# Substitutions in a nanobody designed against a phage gp6-like head-tail connector protein

The surface covered by this nanobody is built from several helices of the target, a phage gp6-like head-tail connector protein, and the loops beside them. It mixes aromatic and aliphatic side chains with charged groups and exposed backbone. All structures and binding outcomes described here come from computational prediction rather than experiment.

Target sequence: MVNYNFYRTEYCGDSIEAADFDRLSKRASEQLARYEKIYRVDGDEAARSMAVCAMADALYYFEAAANGGAVTSSSIGSVSSSRQAPEIDVSAKSQNRELYRCASLYMDIYRGCGQC

Starting nanobody (VHH): EVQLVESGGGLVQAGGFLRLSCELRGSPLINKIMAWFRQAPGKEREFVAGMVRLTYYAEFVKGRFTISRDNAKSTVYLQMSSLKPEDTAIYFCARSFLLSLKEGVSAADYWGRGTQVTVSS

This is the structural model for those sequences.
């Protein structure tokens, strides 16, 4: 099971606070499990843990965007802290597409077989 | 705190070459979605190239620009070749939350100050 320490030290994530990580990582793990049920998915446990972290980060971002939330990070210069309501498509279809891309960064997903 | 520092811009003649650098300070580079954007005078900022594990390019630069990274130096590079006057712009390094880089500026959470590239005819 992926925990917050792994997220912070191995994945080097810096977006999700500890209080939210278990919820988001569980949603990410459930989605990855759906891919494994539908598709042939190859990767070791370390790759799986990295995929869960990447997917959790994406879920965090979509939640922030859907709530009209600001980008929480600070930077040198004012432009990069833009917190206007994002023009990001937050539909379920768009989120599912992004989650798939995140998983496939670390896992080999084979979906051209016609059997799912 | 996270900081992006661009360098390597300058004046170059059409057909020339430049290599831009972007150092990510305050965070490891590994597993970060990094991208280059550009903004010409009077135009909106537009995506040029991005990478995390795979590389992505805007159509207008395919075959001419190459994005790469050196995790040990925490640096992302943009190797530009066959430069054209229309490539003249301020080039910005950015860190993004999303792999769907076509969402443009709203997907980036950190930006550098930019480096000027001027291509003379």
């Amino acid at each position: 099971m992926v925990n917050y320490n792994f997220y912070r030290t191995e994945y080097c994530g810096d977006s999700i606070e500890a209080a939210d990580f278990d919820r988001l990582s569980k949603r990410a793990s459930e989605q990855l499990a759906r891919y494994e049920k539908i598709y042939r998915v190859d990767g070791d446990e370390a790759a799986r843990s990295m995929a869960v972290c990447a997917m959790a980060d994406a879920l965090y971002y979509f939640e922030a965007a859907a709530n009209g939330g600001a980008v929480t990070s600070s930077s040198i210069g004012s432009v990069s802290s833009s917190r206007q309501a994002p023009e990001i498509d937050v539909s379920a279809k768009s989120q599912n597409r992004e989650l798939y891309r995140c998983a496939s960064l670390y896992m080999d997903i084979y979906r051209g077989c016609g059997q799912c | 705190e996270v900081q992006l520092v661009e360098s390597g811009g300058g004046l170059v003649q059409a057909g020339g070459f430049l290599r831009l650098s972007c150092e990510l300070r305050g965070s490891p580079l590994i597993n970060k979605i990094m991208a280059w954007f550009r903004q010409a005078p009077g135009k909106e900022r537009e995506f040029v190239a991005g990478m995390v594990r795979l590389t992505y390019y805007a159509e207008f630069v395919k075959g001419r620009f190459t994005i790469s990274r050196d995790n040990a130096k925490s640096t992302v590079y943009l190797q530009m070749s066959s430069l054209k006057p229309e490539d003249t712009a301020i080039y910005f390094c950015a860190r993004s939350f999303l792999l769907s880089l076509k969402e443009g500026v709203s997907a980036a959470d950190y930006w550098g100050r930019g480096t000027q590239v001027t291509v003379s005819s």

Residues are numbered sequentially along each chain, without an antibody numbering scheme. Each round alters the incumbent, meaning the best design so far, and is compared with it. All substitutions are in the binder.

## Round 1: R53E

In CDR2, R53 hydrogen-bonds to the backbone of target L105 and packs against target L105 and Y106. Glutamate is predicted to be damaging, and the starting design stays.

The variant has no reliable docked position. A backbone carbonyl needs a hydrogen-bond donor, so the likely problem is that glutamate, shorter and oppositely charged, cannot supply one.

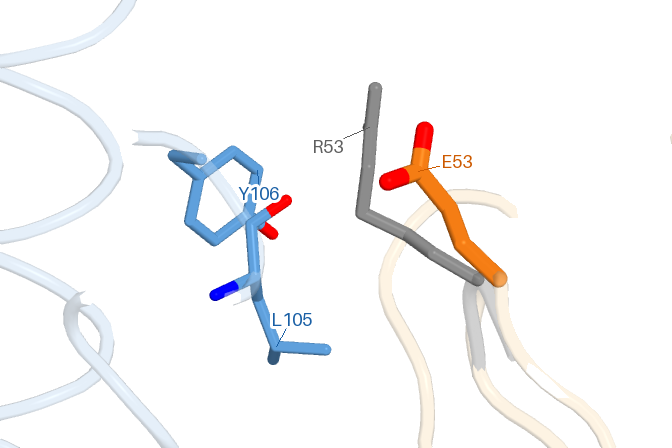
R53E laid onto the incumbent's pose near target L105 and Y106, with the old side chain gray, the new one orange and target residues blue. Dashes in these pictures mark polar contacts in a single prediction; only those that persist from model to model count as bonds in the text.

## Round 2: R95Q

R95 in CDR3 forms a salt bridge with target D14. With glutamine in its place, the modelled interaction gets weaker, and the change is dropped.

No dependable complex emerges. Glutamine can form hydrogen bonds but has neither the charge nor the reach of arginine, which suggests that the ion pair matters.

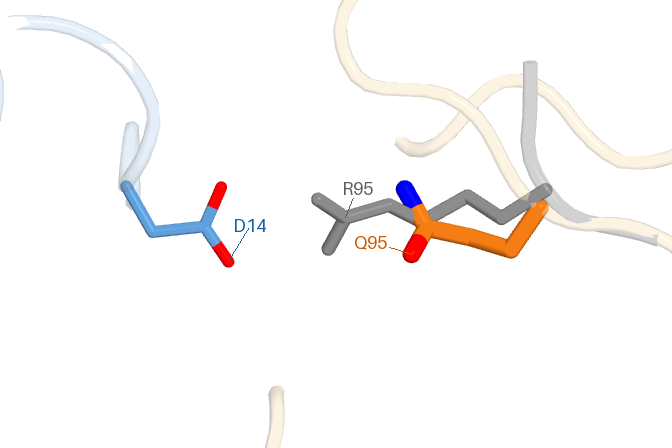
R95Q near target D14, superposed on the incumbent's pose.

## Round 3: N31Y, R53I and Y110T

N31 in CDR1 packs on target Y11 and hydrogen-bonds to its backbone and to target Y106. R53 binds at target L105 and Y106, while Y110 in CDR3 rests on target S75. The combination is predicted to be deleterious and is discarded.

The variant cannot be placed with confidence. Tyrosine may be too large for the asparagine site, and isoleucine has no side-chain donor, but the effects cannot be separated.

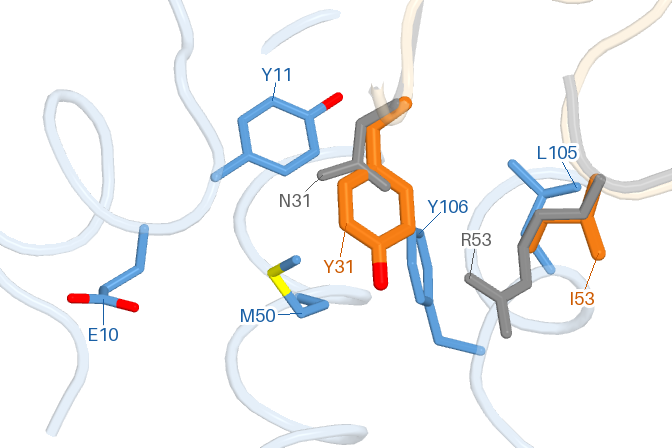
N31Y and R53I on the incumbent's pose, with target Y11, L105 and Y106.

## Round 4: N31V, K32F and L98N

N31 links target Y11 and Y106, and its neighbour K32 hydrogen-bonds to the backbone of target C12. L98 in CDR3 packs against target F62, I88 and E98. Replacing all three weakens the modelled interaction, so the incumbent stands.

The binding mode becomes uncertain. Two polar CDR1 side chains turn nonpolar while an amide enters a largely hydrophobic site, and any of these mismatches could be responsible.

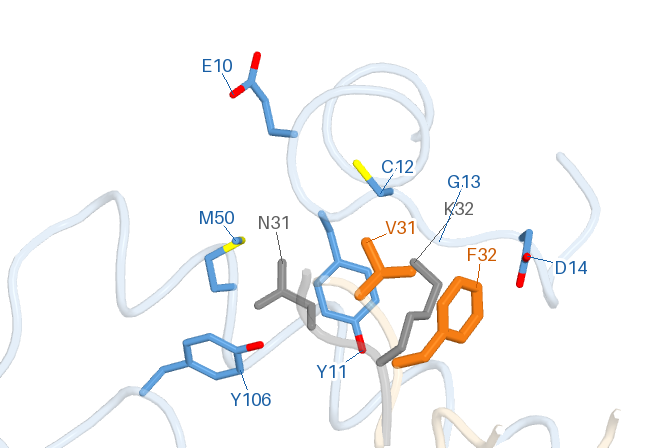
N31V and K32F overlaid on the incumbent's pose beside target Y11, C12 and Y106.

## Round 5: R53W, L98W and Y110Q

These substitutions replace R53 at target L105 and Y106, L98 at target F62, I88 and E98, and Y110 at target S75. Together they are predicted to be damaging, and none is kept.

No convincing pose is found. The tryptophans might crowd their sites, although the loss of the arginine could be explanation enough.

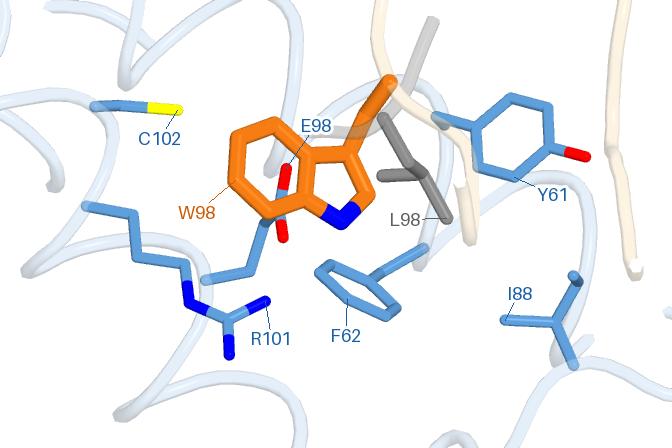
L98W in the incumbent's pose, among target Y61, F62, I88 and E98.

## Round 6: L98K

Binder L98, which touches target F62, I88 and E98, now changes alone. Lysine is predicted to be deleterious, and leucine remains.

The variant lacks a well-defined pose. Although target E98 offers an opposite charge, bringing an ammonium group against phenylalanine and isoleucine probably costs more than an ion pair would return.

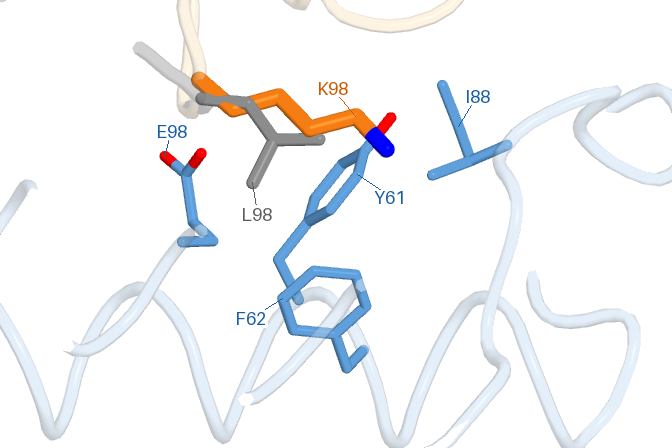
L98K superposed on the incumbent's pose near target F62, I88 and E98.

## Round 7: N31A

Alanine removes the amide of N31, the residue hydrogen-bonded to target Y106 and the Y11 backbone. The modelled interaction gets weaker, leaving the incumbent unchanged.

Docking is again unreliable. Since alanine is too small to cause crowding, the result points to the loss of the asparagine's hydrogen bonds and packing.

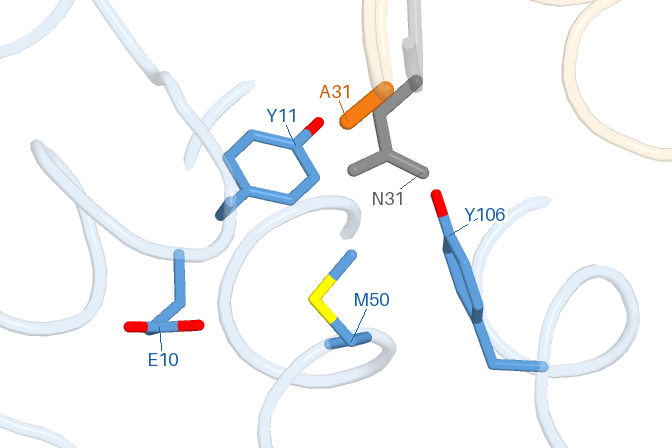
N31A with target E10, Y11, M50 and Y106.

## Round 8: V52S, R53Y and Y110N

V52 in CDR2 packs on target L105, R53 bonds to that residue's backbone, and Y110 contacts target S75. This set is predicted to be damaging and is not retained.

The complex is too uncertain for contacts to be assigned. Serine offers the leucine less nonpolar surface and tyrosine may not reproduce the arginine's bond, but no single substitution can be blamed.

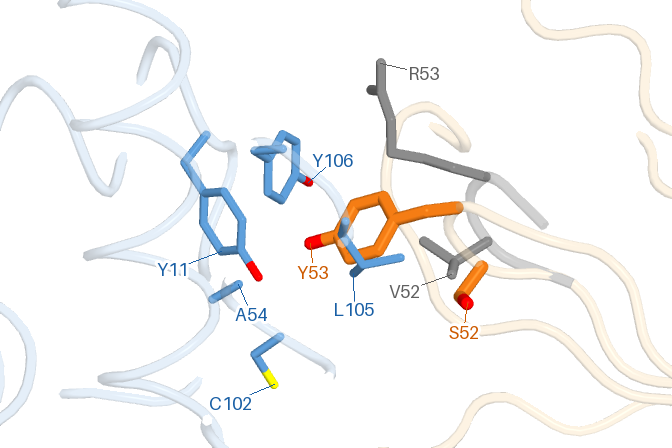
V52S and R53Y laid onto the incumbent's pose at target L105 and Y106.

## Round 9: F97H, L99I and S106G

In CDR3, F97 packs on target Y61, and S106 only grazes target E87 and I88. L99 lies against target R101, C102 and L105, with its backbone hydrogen-bonded to target E98. The three changes are predicted to be advantageous, and the variant becomes the incumbent.

H97 and I99 keep their predecessors' contacts, the pose shifts, and G106 gains a backbone hydrogen bond to target Y61. Glycine may let the loop settle closer, though its contribution is not isolated.

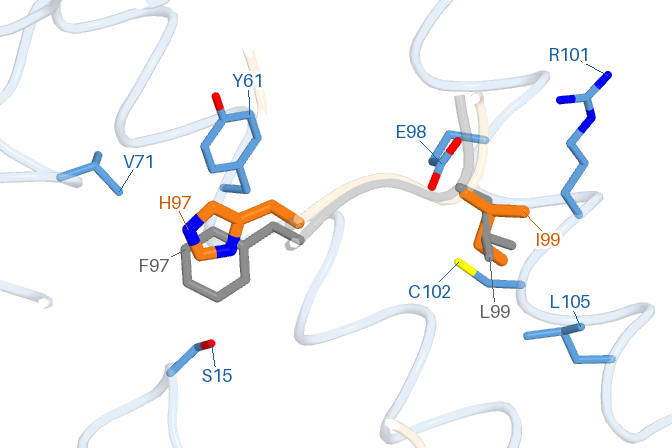
F97H and L99I with target Y61, E98, R101, C102 and L105.

## Round 10: S96A, L98F and K102I

In the new incumbent, L98 packs on target Y61, F62 and E98. Binder S96 and K102, also in CDR3, make no persistent target contact. The modelled interaction gets stronger, and all three substitutions are carried forward.

F98 keeps the leucine's partners and also reaches target I88, plausibly filling this aromatic-lined site better. A96 and I102 still lack steady contacts, but could contribute by shaping the loop.

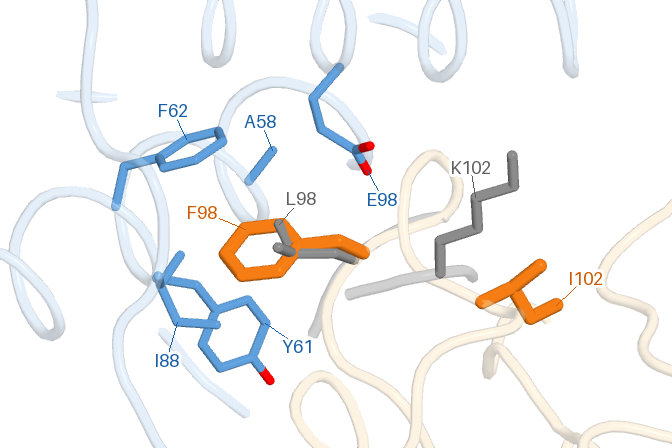
L98F and K102I, shown with target Y61, F62, I88 and E98.

## Round 11: V52R

V52 makes a small hydrophobic contact with target L105. Arginine here is predicted to be strongly deleterious, so valine stays.

No trustworthy pose remains. A long, charged side chain probably fits poorly against the leucine, and it may also disturb the adjacent binder R53.

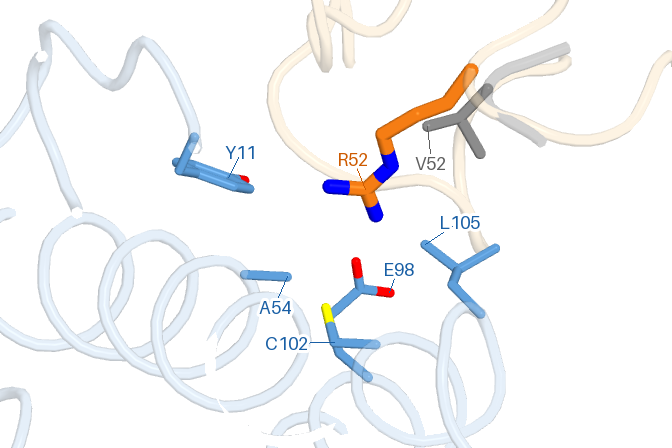
V52R with target Y11, A54, C102 and L105.

## Round 12: G104N

G104 in CDR3 has no steady contact with the target. Asparagine is predicted to be highly beneficial and joins the incumbent.

The pose shifts, and N104 brushes target P86, E87 and I88. Such light contacts do not explain so large a gain. One possibility is that replacing a flexible glycine favors a loop conformation suited to the target.

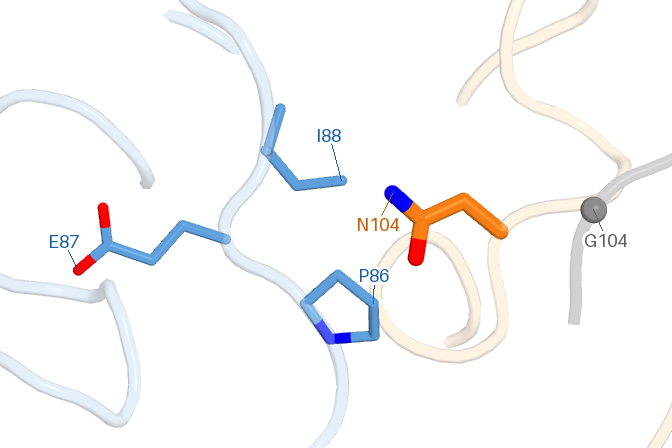
G104N beside target P86, E87 and I88.

## Round 13: N31G

N31 still packs on target Y11 and bonds to its backbone and to target Y106. With glycine, the modelled interaction gets much weaker, and the substitution is rejected.

G31 makes no lasting target contact. As with alanine, the likely cause is loss of the amide that ties CDR1 to both tyrosines.

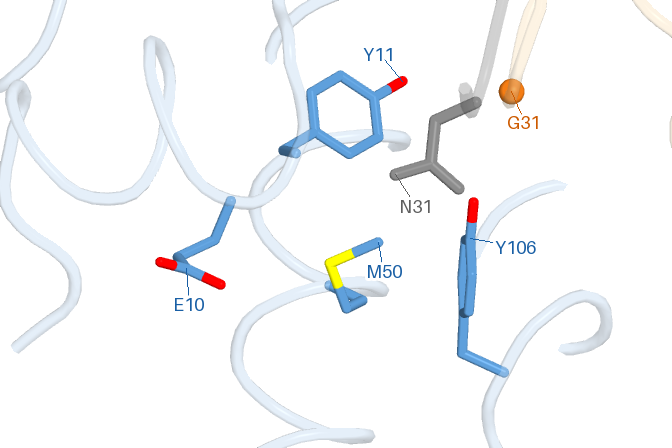
N31G with target Y11, Y106 and nearby E10 and M50.

## Round 14: R53A, R95F and I99Y

R53 bonds to the target L105 backbone, R95 pairs with target D14, and I99 packs on target R101, C102 and L105. Changing them together is predicted to be severely damaging, and the incumbent holds.

The variant has no credible docked arrangement. Losing both arginines could account for this, so little can be concluded about tyrosine at binder position 99.

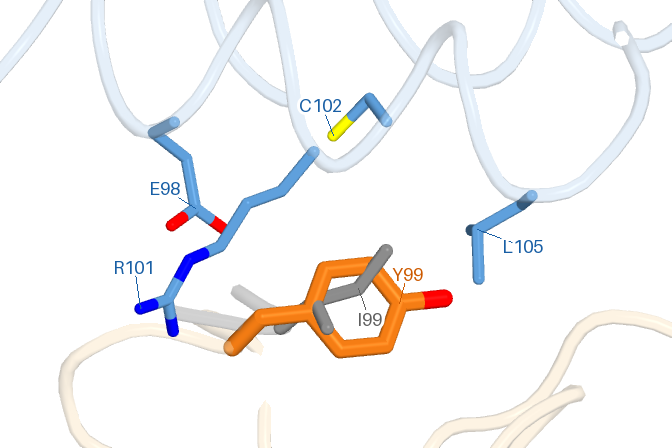
I99Y with target E98, R101, C102 and L105.

## Round 15: P28R, N31V and V105F

P28 in CDR1 packs on target C12, N31 links target Y11 and Y106, and V105 in CDR3 touches target A85. The modelled interaction becomes far weaker, and none of the changes is adopted.

The binder's placement is unresolved. Valine cannot make the amide's hydrogen bonds, consistent with earlier losses at position 31, but the two bulkier replacements may add to the effect.

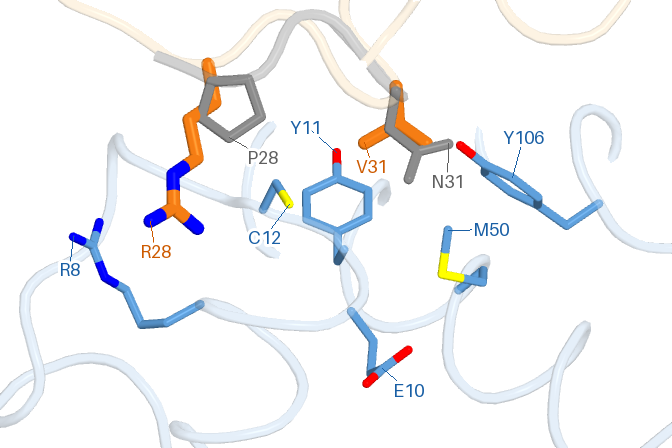
P28R and N31V near target Y11, C12 and Y106.

## Round 16: F98I

Binder F98 sits against target Y61, F62, I88 and E98. Isoleucine is predicted to be markedly deleterious, and phenylalanine is retained.

I98 keeps the contacts with target Y61, F62 and E98 and gains A58, but loses I88. The pose shifts, and binder S100 no longer packs on target R97. Hydrophobicity alone appears insufficient, as the shorter, branched side chain does not span the site as the ring does.

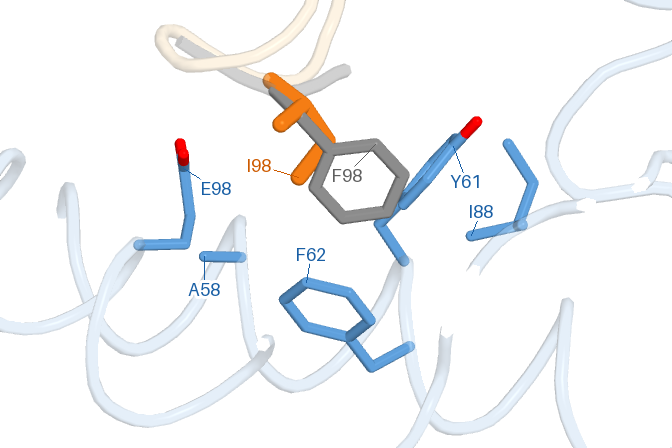
F98I among target A58, Y61, F62, I88 and E98.

## Round 17: P28T

P28 rests against target C12. Threonine is predicted to be tolerated, with essentially no change in the modelled interaction, so the incumbent keeps its proline.

T28 packs on the same cysteine, suggesting that this contact does not depend on the proline ring.

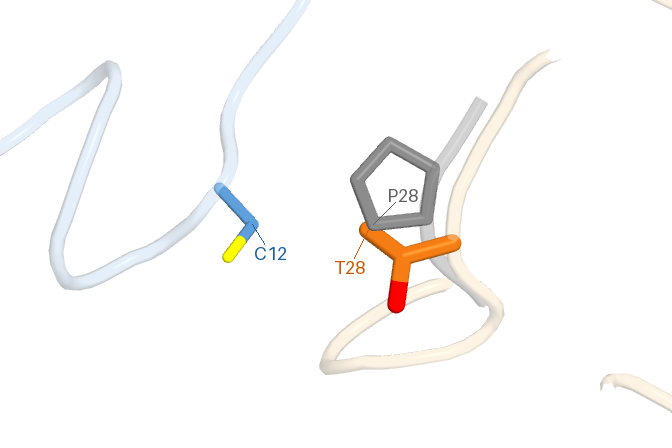
P28T next to target C12.

## Round 18: R53V, F98M and S100T

R53 binds at target L105 and Y106, and F98 packs on target Y61, F62, I88 and E98. S100 in CDR3 touches target R97 and E98, hydrogen-bonding to the latter through both backbone and side chain. The combination is predicted to be very damaging and is set aside.

M98 and T100 preserve the earlier contacts, whereas V53 only packs on target L105, losing the backbone bond and Y106. This makes R53V the leading suspect, although methionine could also fit less well than phenylalanine.

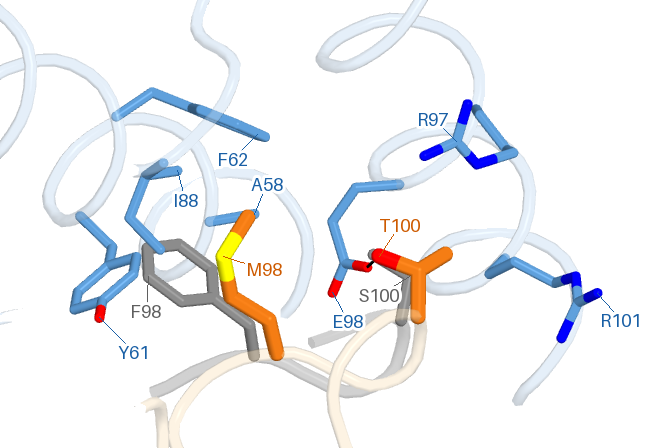
F98M and S100T with target Y61, F62, I88, R97 and E98.

## The final design

The best design is the one from round 12. It carries S96A, F97H, L98F, L99I, K102I, G104N and S106G, all in CDR3. Its interface is modelled with confidence, and its predicted interaction is much stronger than that of the starting nanobody.

Final sequence: EVQLVESGGGLVQAGGFLRLSCELRGSPLINKIMAWFRQAPGKEREFVAGMVRLTYYAEFVKGRFTISRDNAKSTVYLQMSSLKPEDTAIYFCARAHFISLIENVGAADYWGRGTQVTVSS

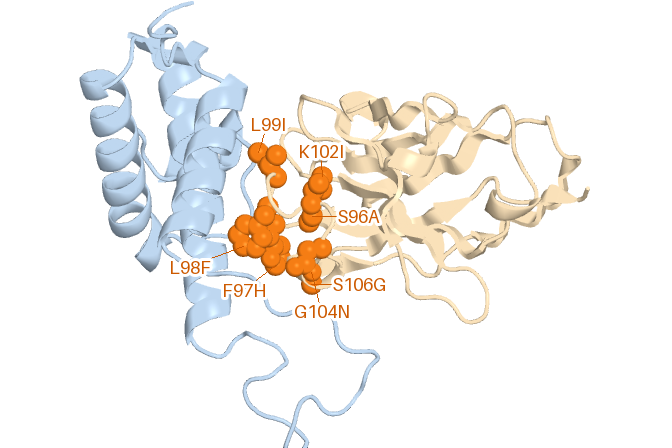
The final complex, with the target pale blue, the binder pale orange and side chains that differ from the start as orange spheres.

## What the predictions favor

Around the target's Y11, D14, L105 and Y106, the predictions favor the original binder residues. These are an asparagine at 31 to link the tyrosines, an arginine at 53 to reach the L105 backbone, and an arginine at 95 to pair with D14. A compact nonpolar residue at binder position 52 suits target L105, while position 28 accepts proline or threonine.

In CDR3, phenylalanine is the preferred residue among those tried at position 98, where it spans target Y61, F62 and I88. It is flanked by a ring at binder position 97 and an aliphatic side chain at 99, with the backbone of 99 and S100 bonding to target E98. Asparagine at binder position 104 is strongly favored despite its light contact, and glycine at 106 is supported only as part of a combination.

The changes to avoid are removing the amide at binder position 31, replacing the arginine at 53 or 95, putting arginine at 52, and placing lysine or isoleucine at 98.